Interviewer: A phenylalanine sits on a strand beside the helices of this site, offering a binder a ring to pack against. The protein is FlgB, a flagellar basal body rod protein from Legionella geestiana, and the binder is a nanobody, numbered sequentially.

Target: METTTSLNLLKSALDVSLMRHEAISLNIANRETAGFQPLEVRFVDQLREEGGLSAEFSVLDTPVALDAEIAKGLENATYYRSLLRGIQHEFSLLRLSLQGGTGL

Starting nanobody: QVQLQESGGGLVQAGGSLRLSCAASGSSFSFYYLGWYRQAPGKLRELVAAIDGAGGTNYADSVKGRFTISRDNAKNTVYLQMNSLKAEDTAVYYCNARSLLPSRGGDYWGQGTQVTVSS

The two are predicted to dock like this:
Amino acid sequence: METTTSLNLLKSALDVSLMRHEAISLNIANRETAGFQPLEVRFVDQLREEGGLSAEFSVLDTPVALDAEIAKGLENATYYRSLLRGIQHEFSLLRLSLQGGTGL
Amino acid sequence: QVQLQESGGGLVQAGGSLRLSCAASGSSFSFYYLGWYRQAPGKLRELVAAIDGAGGTNYADSVKGRFTISRDNAKNTVYLQMNSLKAEDTAVYYCNARSLLPSRGGDYWGQGTQVTVSS
Repeated sequence: METTTSLNLLKSALDVSLMRHEAISLNIANRETAGFQPLEVRFVDQLREEGGLSAEFSVLDTPVALDAEIAKGLENATYYRSLLRGIQHEFSLLRLSLQGGTGL
Repeated sequence: QVQLQESGGGLVQAGGSLRLSCAASGSSFSFYYLGWYRQAPGKLRELVAAIDGAGGTNYADSVKGRFTISRDNAKNTVYLQMNSLKAEDTAVYYCNARSLLPSRGGDYWGQGTQVTVSS
């Protein structure tokens, strides 16, 4: 079975989720820091040619609401864990690789 | 395994609004990267908006602030709310779902829905 596009997209989704965690953590830590501009993760759909996504940090000129940022963090953590469960399930179906795991 | 059905297209005057829907059958959207693309006559298909499983979104610069992508996982549906429509938004709009799991296959497209913005 060859699904290079799906595998590349999965790797990209993990990377985007980790970047989002970092942005959220910085926004929370710096919510009252003068001059700090909140971060978000913006991803570019690099489409079909390679099957993956590119992501970059982007700067916003808006205040951070602590409760909203915590909620985003929880949703992102839940998503990340679901991706890991999906990876574990895919390995059990393939029965091919000694390398388990995650790209943390 | 996923079949996508778009709806909500049509003719609208400039400045108006439309809401596109894309319903999936055959599988849950949970492990799919979802997006809306459009193609005008004589142009290449371009990304309009995308949403991941955590609700993170991305928009083409030409639609930022006017279009909103959202998903309802309970209904297996992705939406595109299009406000302040311009003639330049006239195109066939396609729903796209890309599997994050190799065992679920790859890339799925709907048949498209026409959006026409008259001035």

Designer: That residue is target Phe43. All the structures and binding effects we discuss are computed predictions, not measurements. Each variant is compared with the baseline, the best design so far.

Interviewer: Binder Tyr33, in CDR1, rests against target Phe43 and Leu53. What does Y33S do to predicted binding?

Designer: It weakens it, and no reliable pose emerges. Serine is probably too small and polar to cover those hydrophobic side chains.

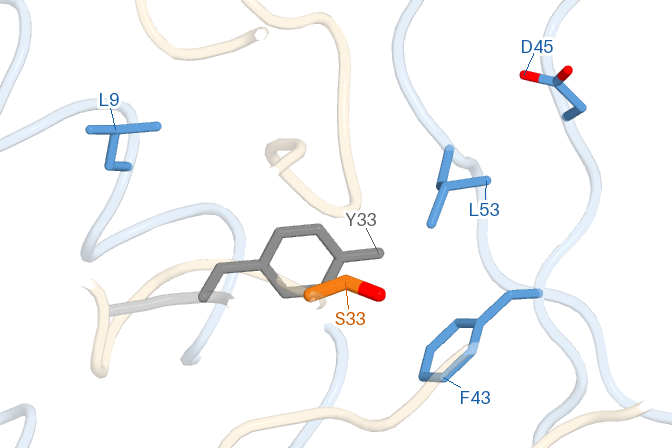
Y33S near target Phe43 and Leu53, with the old side chain gray, the new one orange and target residues blue. Only one of the repeated predictions is pictured each time, with dashes for its possible hydrogen bonds; only those that persist from model to model count as bonds in the text.

Interviewer: In CDR2, Gly55 has no lasting contact and Gly56 grazes target Arg20 and Phe43. In CDR3, Pro102 lies against target Thr3 and Glu90. Would G55V+G56Y+P102D make a poorer binder?

Designer: Yes, a poorer one by prediction, with no dependable placement. Crowding at the glycines or an acid near target Glu90 could be responsible.

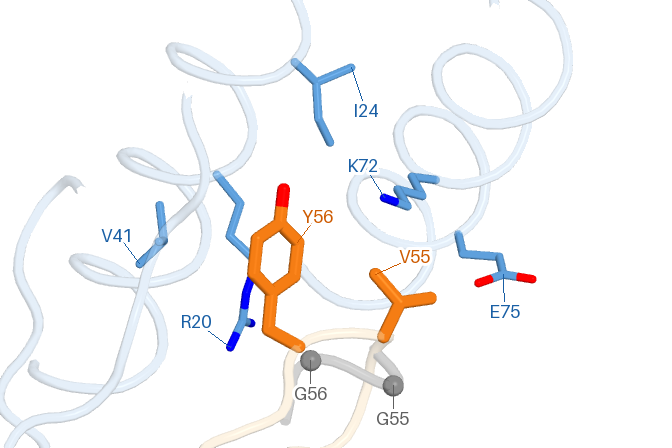
G55V and G56Y with target Arg20, Ile24 and Glu75.

Interviewer: CDR3's Leu100 meets target Leu9, Leu10 and Ala13. How's binding affected by L100S?

Designer: Negatively, the prediction says, and the pose is uncertain. That helix face is greasy, so a small hydroxyl likely leaves it poorly covered.

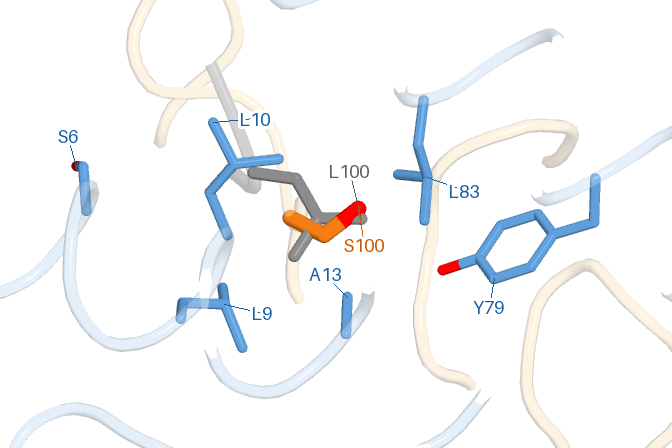
L100S with target Leu9, Leu10 and Ala13.

Interviewer: CDR3's Arg98 leans on target Leu9, and Pro102 on target Thr3 and Glu90. Give me a call on R98F+P102H: keep, cut, or indifferent?

Designer: Cut; predicted binding worsens, without a trustworthy pose. Losing arginine's charge or proline's stiffness might matter, but the two can't be separated here.

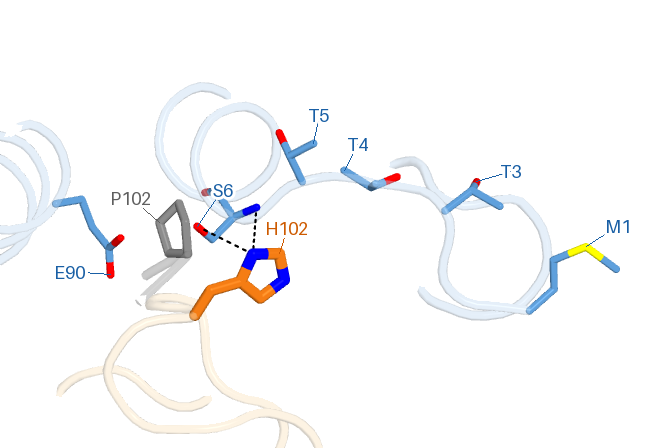
P102H with target Thr3 and Glu90.

Interviewer: Binder Tyr33 touches target Phe43 and Leu53, CDR2's Asn58 also touches that Phe43, and CDR3's Arg104 has no steady partner. Would Y33F+N58T+R104G give a stronger or weaker binder?

Designer: Much stronger, as modelled, so this becomes the baseline. The pose shifts. Phe33 packs against target Ser12, Ala13, Val16 and Phe43. Thr58 meets target Arg42 and Phe43, hydrogen bonding to the latter's backbone, and Gly104 brushes target Asn8. Binder Phe31 and Tyr32 take up target Leu9 as Arg98 and Leu100 leave it. A more hydrophobic ring, a strand hydrogen bond and a suppler loop could each help, but none is tested alone.

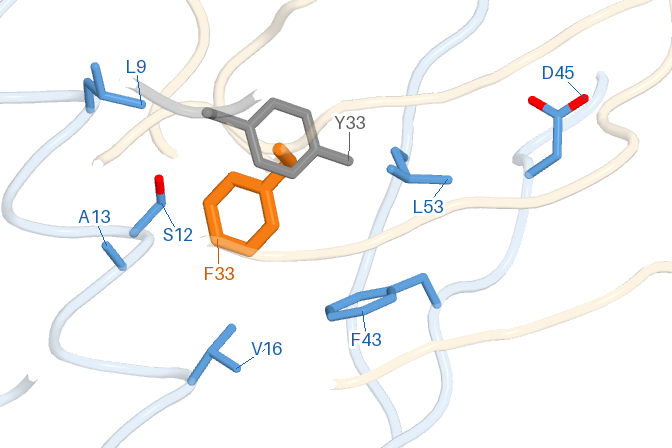
Y33F with target Ser12, Ala13, Val16 and Phe43.

Interviewer: Binder Gly53 skims target Tyr79, and Gly106 skims target Thr5. Binder Leu101 packs against target Gln46 and Gly52, with a backbone hydrogen bond to Leu53. What does G53N+L101F+G106V do?

Designer: It greatly weakens predicted binding and leaves no convincing pose. All three add bulk, which the CDR2 and CDR3 loops may not accommodate.

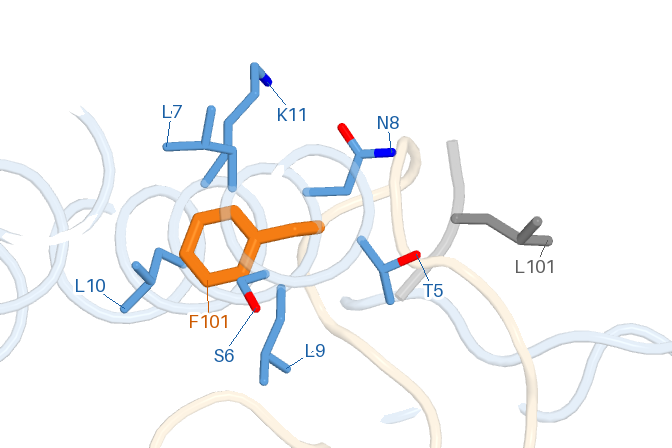
L101F, laid onto the baseline pose, with target Thr5, Asn8 and Leu9.

Interviewer: Binder Gly104 only brushes target Asn8. Suppose G104H were present. Would this be a poorer binder?

Designer: Yes, it's predicted to be poorer. His104 just reaches target Glu90 in a shifted pose. Binder Phe33 gains target Leu53, but Phe31 and Tyr32 lose target Leu9. The loop may need glycine's flexibility to sit as before.

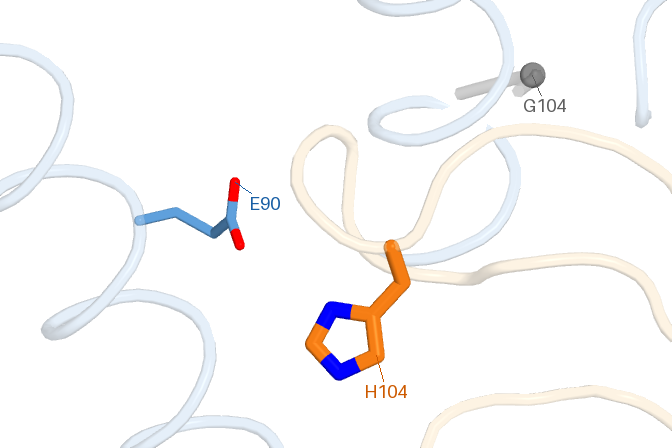
G104H near target Glu90, with the old binder laid onto the new pose.

Interviewer: Next door, Gly105 lightly touches target Thr5. How's binding affected by G105N?

Designer: Very negatively, in the prediction. Asn105 finds no stable partner and the binder moves. Its Tyr37 and Arg98 gain polar contacts with target Asp45, while Phe33 loses target Ser12 and Thr58 loses target Arg42. I suspect a side chain here changes the loop's shape.

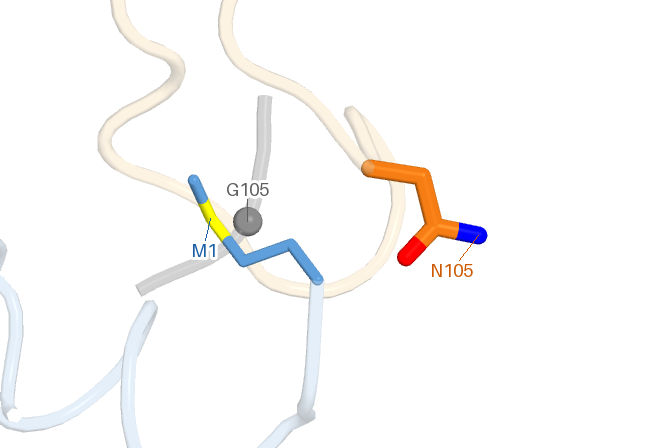
G105N near target Met1, with the old binder laid onto the new pose.

Interviewer: Binder Arg98 now lies against target Gly52 and Leu53. Your call on R98Q: keep, cut, or indifferent?

Designer: Cut; computed binding worsens sharply. Gln98 settles on target Leu9 in an altered pose, and binder Phe31 and Tyr32 lose that leucine. The shorter, neutral side chain may be unable to hold the target's loop.

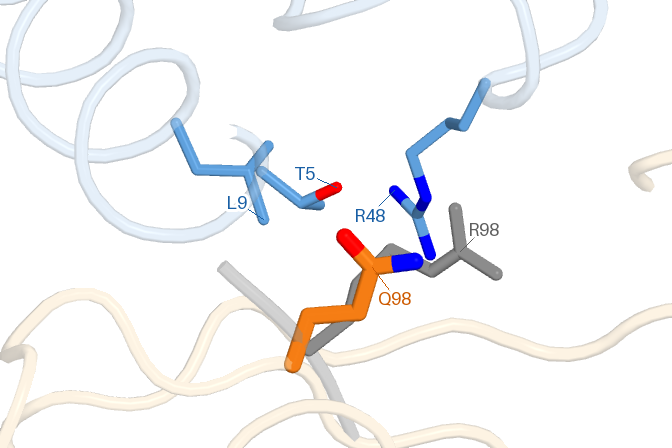
R98Q with target Thr5, Leu9 and Arg48, the old binder laid onto the new pose.

Interviewer: CDR2's Tyr59 makes glancing contact with target Arg42. With Y59F, is the binder stronger or weaker?

Designer: Far weaker, by prediction. Phe59 keeps the same faint contact, and binder Leu100 loses target Ser12. The contacts don't explain so large a drop from removing a hydroxyl.

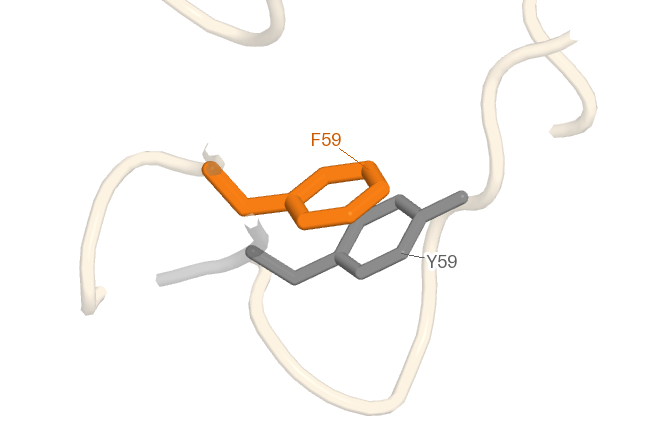
Y59F, with no target residue close enough to be drawn.

Interviewer: In CDR2, Ala50 sits against target Phe43, Ala54 against target Tyr79, and Tyr59 grazes target Arg42. What does A50F+A54P+Y59I do?

Designer: It weakens modelled binding severely, with no credible pose. The alanines may occupy tight spaces, though replacing Tyr59 could suffice, given the Y59F result.

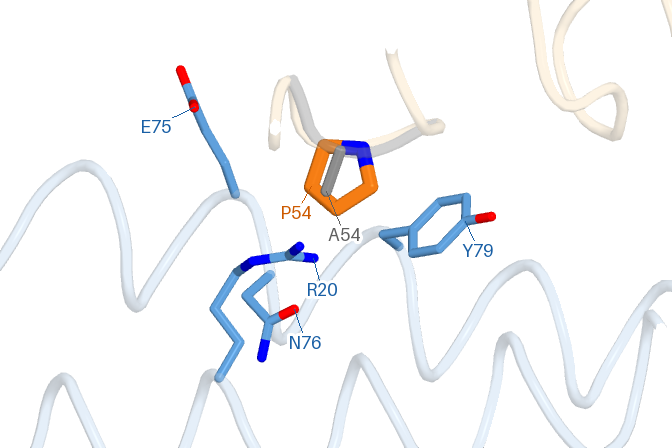
A54P with target Arg20, Asn76 and Tyr79.

Interviewer: CDR1's Tyr32 rests on target Leu9. Suppose Y32I were present. Would the binder be poorer?

Designer: No, it's predicted to be better, and it becomes the baseline. Ile32 keeps target Leu9 while the pose shifts. Binder Phe33 gains target Gln46 and Leu53, and framework Tyr37 hydrogen bonds to that glutamine's backbone. Binder Phe31 gives up target Leu9, Leu10 and Leu83. A smaller hydrophobic residue plausibly lets the nanobody settle toward the target's loop.

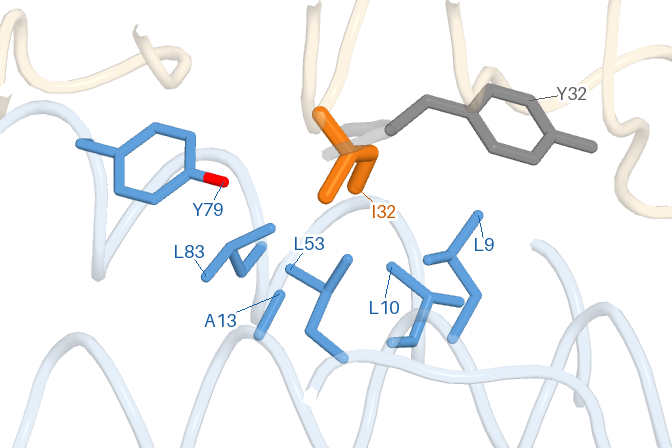
Y32I with target Leu9, Ala13 and Leu53.

Interviewer: Binder Ile32 touches target Leu9, Phe33 covers target Phe43, Gln46 and Leu53, and Gly104 grazes target Ser6. How's binding affected by I32Y+F33K+G104R?

Designer: It's predicted to suffer badly, and no reliable pose remains. Two mutations restore starting residues, while lysine puts a charge on a largely hydrophobic patch. Any of them could contribute.

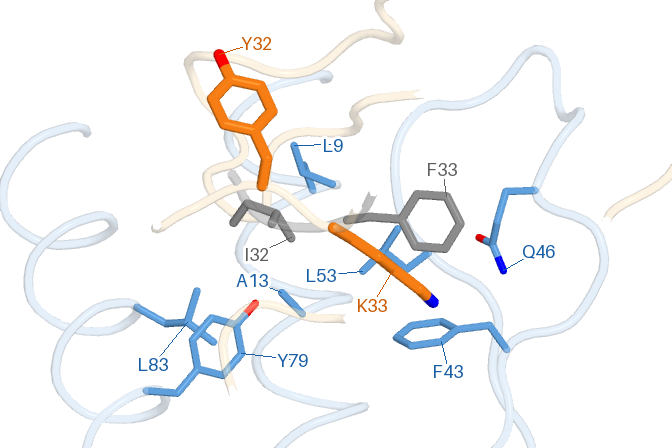
I32Y and F33K, laid onto the baseline pose, with target Leu9, Phe43 and Leu53.

Interviewer: Binder Arg98 now packs against target Leu9 and Gln46 and hydrogen bonds to the backbone of target Gln46 and Gly52. Keep, cut, or indifferent on R98M?

Designer: Cut; predicted binding falls steeply and the placement is doubtful. Methionine is long and flexible, but its side chain can't donate hydrogen bonds, which is probably what the loop's carbonyls need.

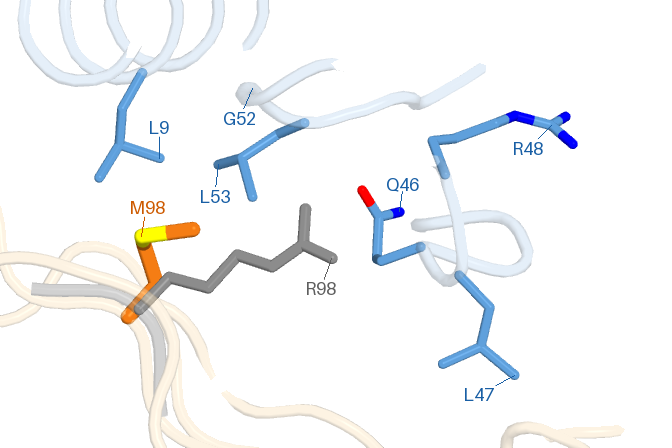
R98M, laid onto the baseline pose, with target Leu9, Gln46 and Gly52.

Interviewer: CDR2's Asp52 forms a salt bridge with target Arg20 and touches target Phe43. Binder Phe33 covers target Phe43, Gln46 and Leu53, and Gly104 skims target Ser6. Stronger or weaker with F33V+D52A+G104D?

Designer: Much weaker, as computed, with no settled pose. The variant removes a ring, a salt bridge and a glycine together, so I can't divide the blame.

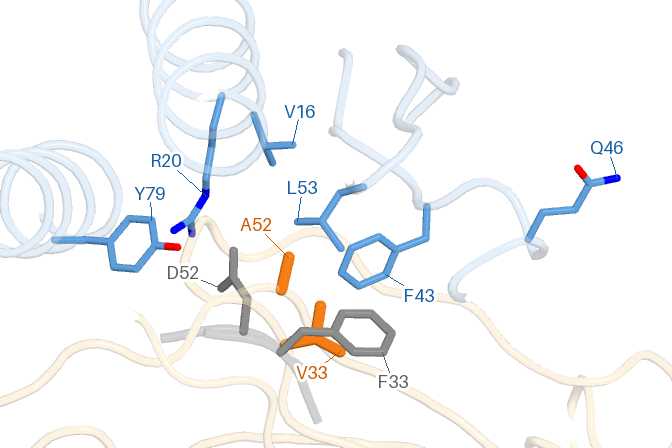
F33V and D52A with target Arg20, Phe43 and Leu53.

Interviewer: Binder Gly56 sits at the edge of target Arg20 and Phe43. What does G56E do to binding?

Designer: It weakens it greatly, in the prediction. Glu56 packs against target Arg20 but also lands near target Glu75. Repulsion between the acids is a likely cost, and the turn may need glycine as well.

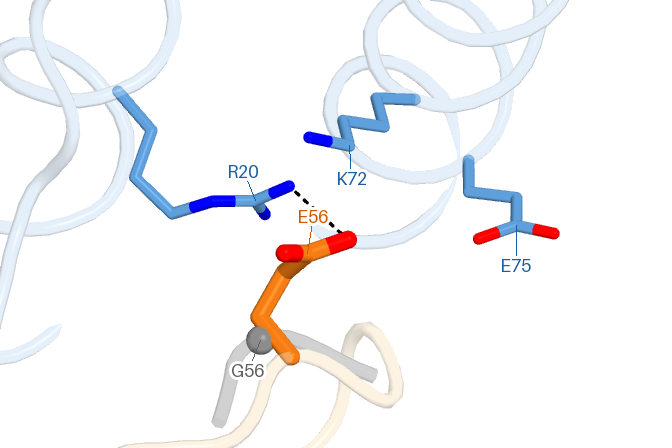
G56E with target Arg20, Lys72 and Glu75.

Interviewer: Back to binder Ile32, lying against target Leu9. Would I32K make a poorer binder?

Designer: Yes, the modelled binder is poorer. Lys32 holds no steady contact and the pose changes. Binder Phe31 moves onto target Ser82, Leu83 and Gly86, while Tyr37 loses its hydrogen bond to target Gln46. A charge seems ill suited to these leucine-rich surroundings.

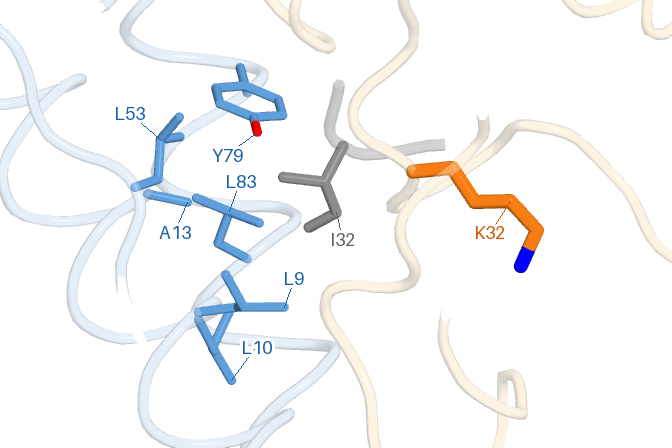
I32K with target Leu9, Leu10 and Leu53.

Interviewer: Binder Ile32 touches target Leu9, and Leu100 touches target Ser6 and Leu10. How's binding affected by I32V+L100V?

Designer: Positively, by prediction, making this the baseline. Val32 packs against target Ala13 and Leu53, and Val100 against target Leu9 and Leu10. Binder Ala50 gains target Phe43 and binder Leu47 gains target Asp45, though binder Lys64 loses a salt bridge to target Asp61. Trimming both side chains while keeping them hydrophobic may allow a snugger fit, but neither is tested separately.

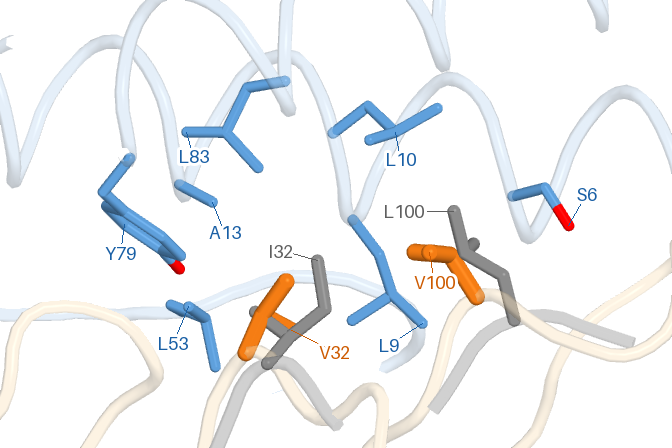
I32V and L100V with target Leu9, Leu10, Ala13 and Leu53.

Interviewer: Binder Tyr59 and Gly104 hydrogen bond through their backbones to target Arg42 and Ser6, respectively. Binder Arg98 packs against target Leu9 and Gln46 and bonds to the backbone of target Gln46, Glu49 and Gly52. Your call on Y59W+R98K+G104N?

Designer: Cut; predicted binding worsens. Trp59 keeps its backbone bond, but Asn104 loses contact. Lys98 packs against target Leu9, Gln46 and Leu53 without arginine's hydrogen bonds, which suggests charge alone doesn't replace the branched guanidinium group. The other mutations may share the cost.

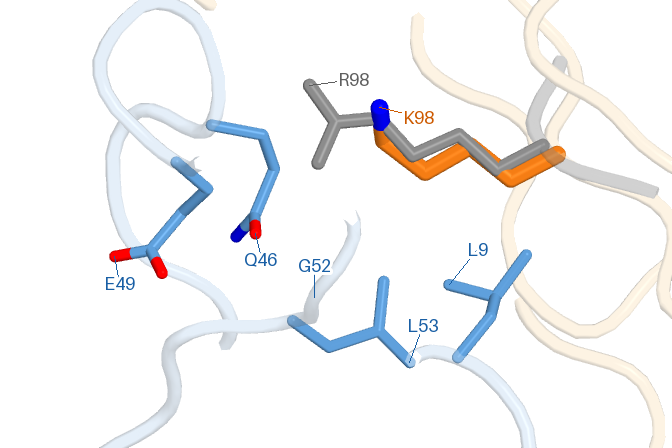
R98K with target Gln46, Glu49 and Gly52.

Interviewer: Which design comes out best overall?

Designer: The one carrying Y32V+Y33F+N58T+L100V+R104G relative to the start. It's predicted to bind far better, and its modelled interface is confident.

Final nanobody: QVQLQESGGGLVQAGGSLRLSCAASGSSFSFVFLGWYRQAPGKLRELVAAIDGAGGTTYADSVKGRFTISRDNAKNTVYLQMNSLKAEDTAVYYCNARSVLPSGGGDYWGQGTQVTVSS

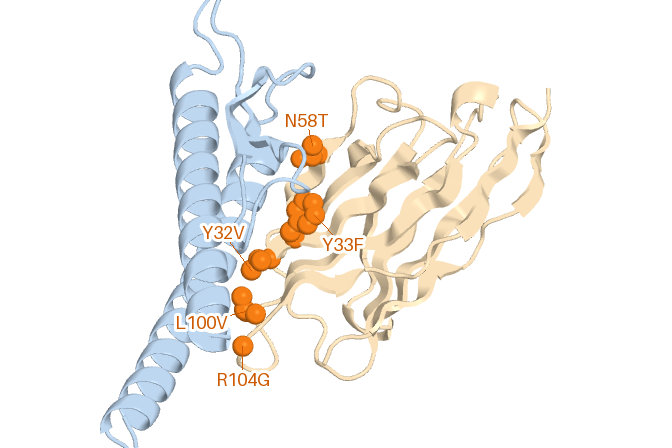
The final complex, with the target pale blue, the binder pale orange and side chains that differ from the start as orange spheres.

Interviewer: So what does this target want from a binder?

Designer: The predictions favor hydrophobic cover held in place by polar contacts. That means an aromatic ring at binder position 33, over target Phe43 and Leu53, and compact hydrophobic residues at 32 and 100, facing the helix bearing target Leu9, Leu10 and Ala13. Arginine at 98 is preferred for bonding to the backbone of the target's loop.

In the best model, binder Thr58 and Tyr59 hydrogen bond along the target's strand, binder Asp52 pairs with target Arg20, and binder Asp61 with target Arg42. Framework Tyr37, Arg45 and Trp109 gather around target Leu47. These contacts look worth preserving, though most aren't tested individually.

The predictions also favor keeping Tyr59 and the glycines at binder positions 56, 104 and 105, the last two bonding through their backbones to target Ser6. They argue against serine at 33 or 100, lysine at 32, and an acid at 56, close to target Glu75.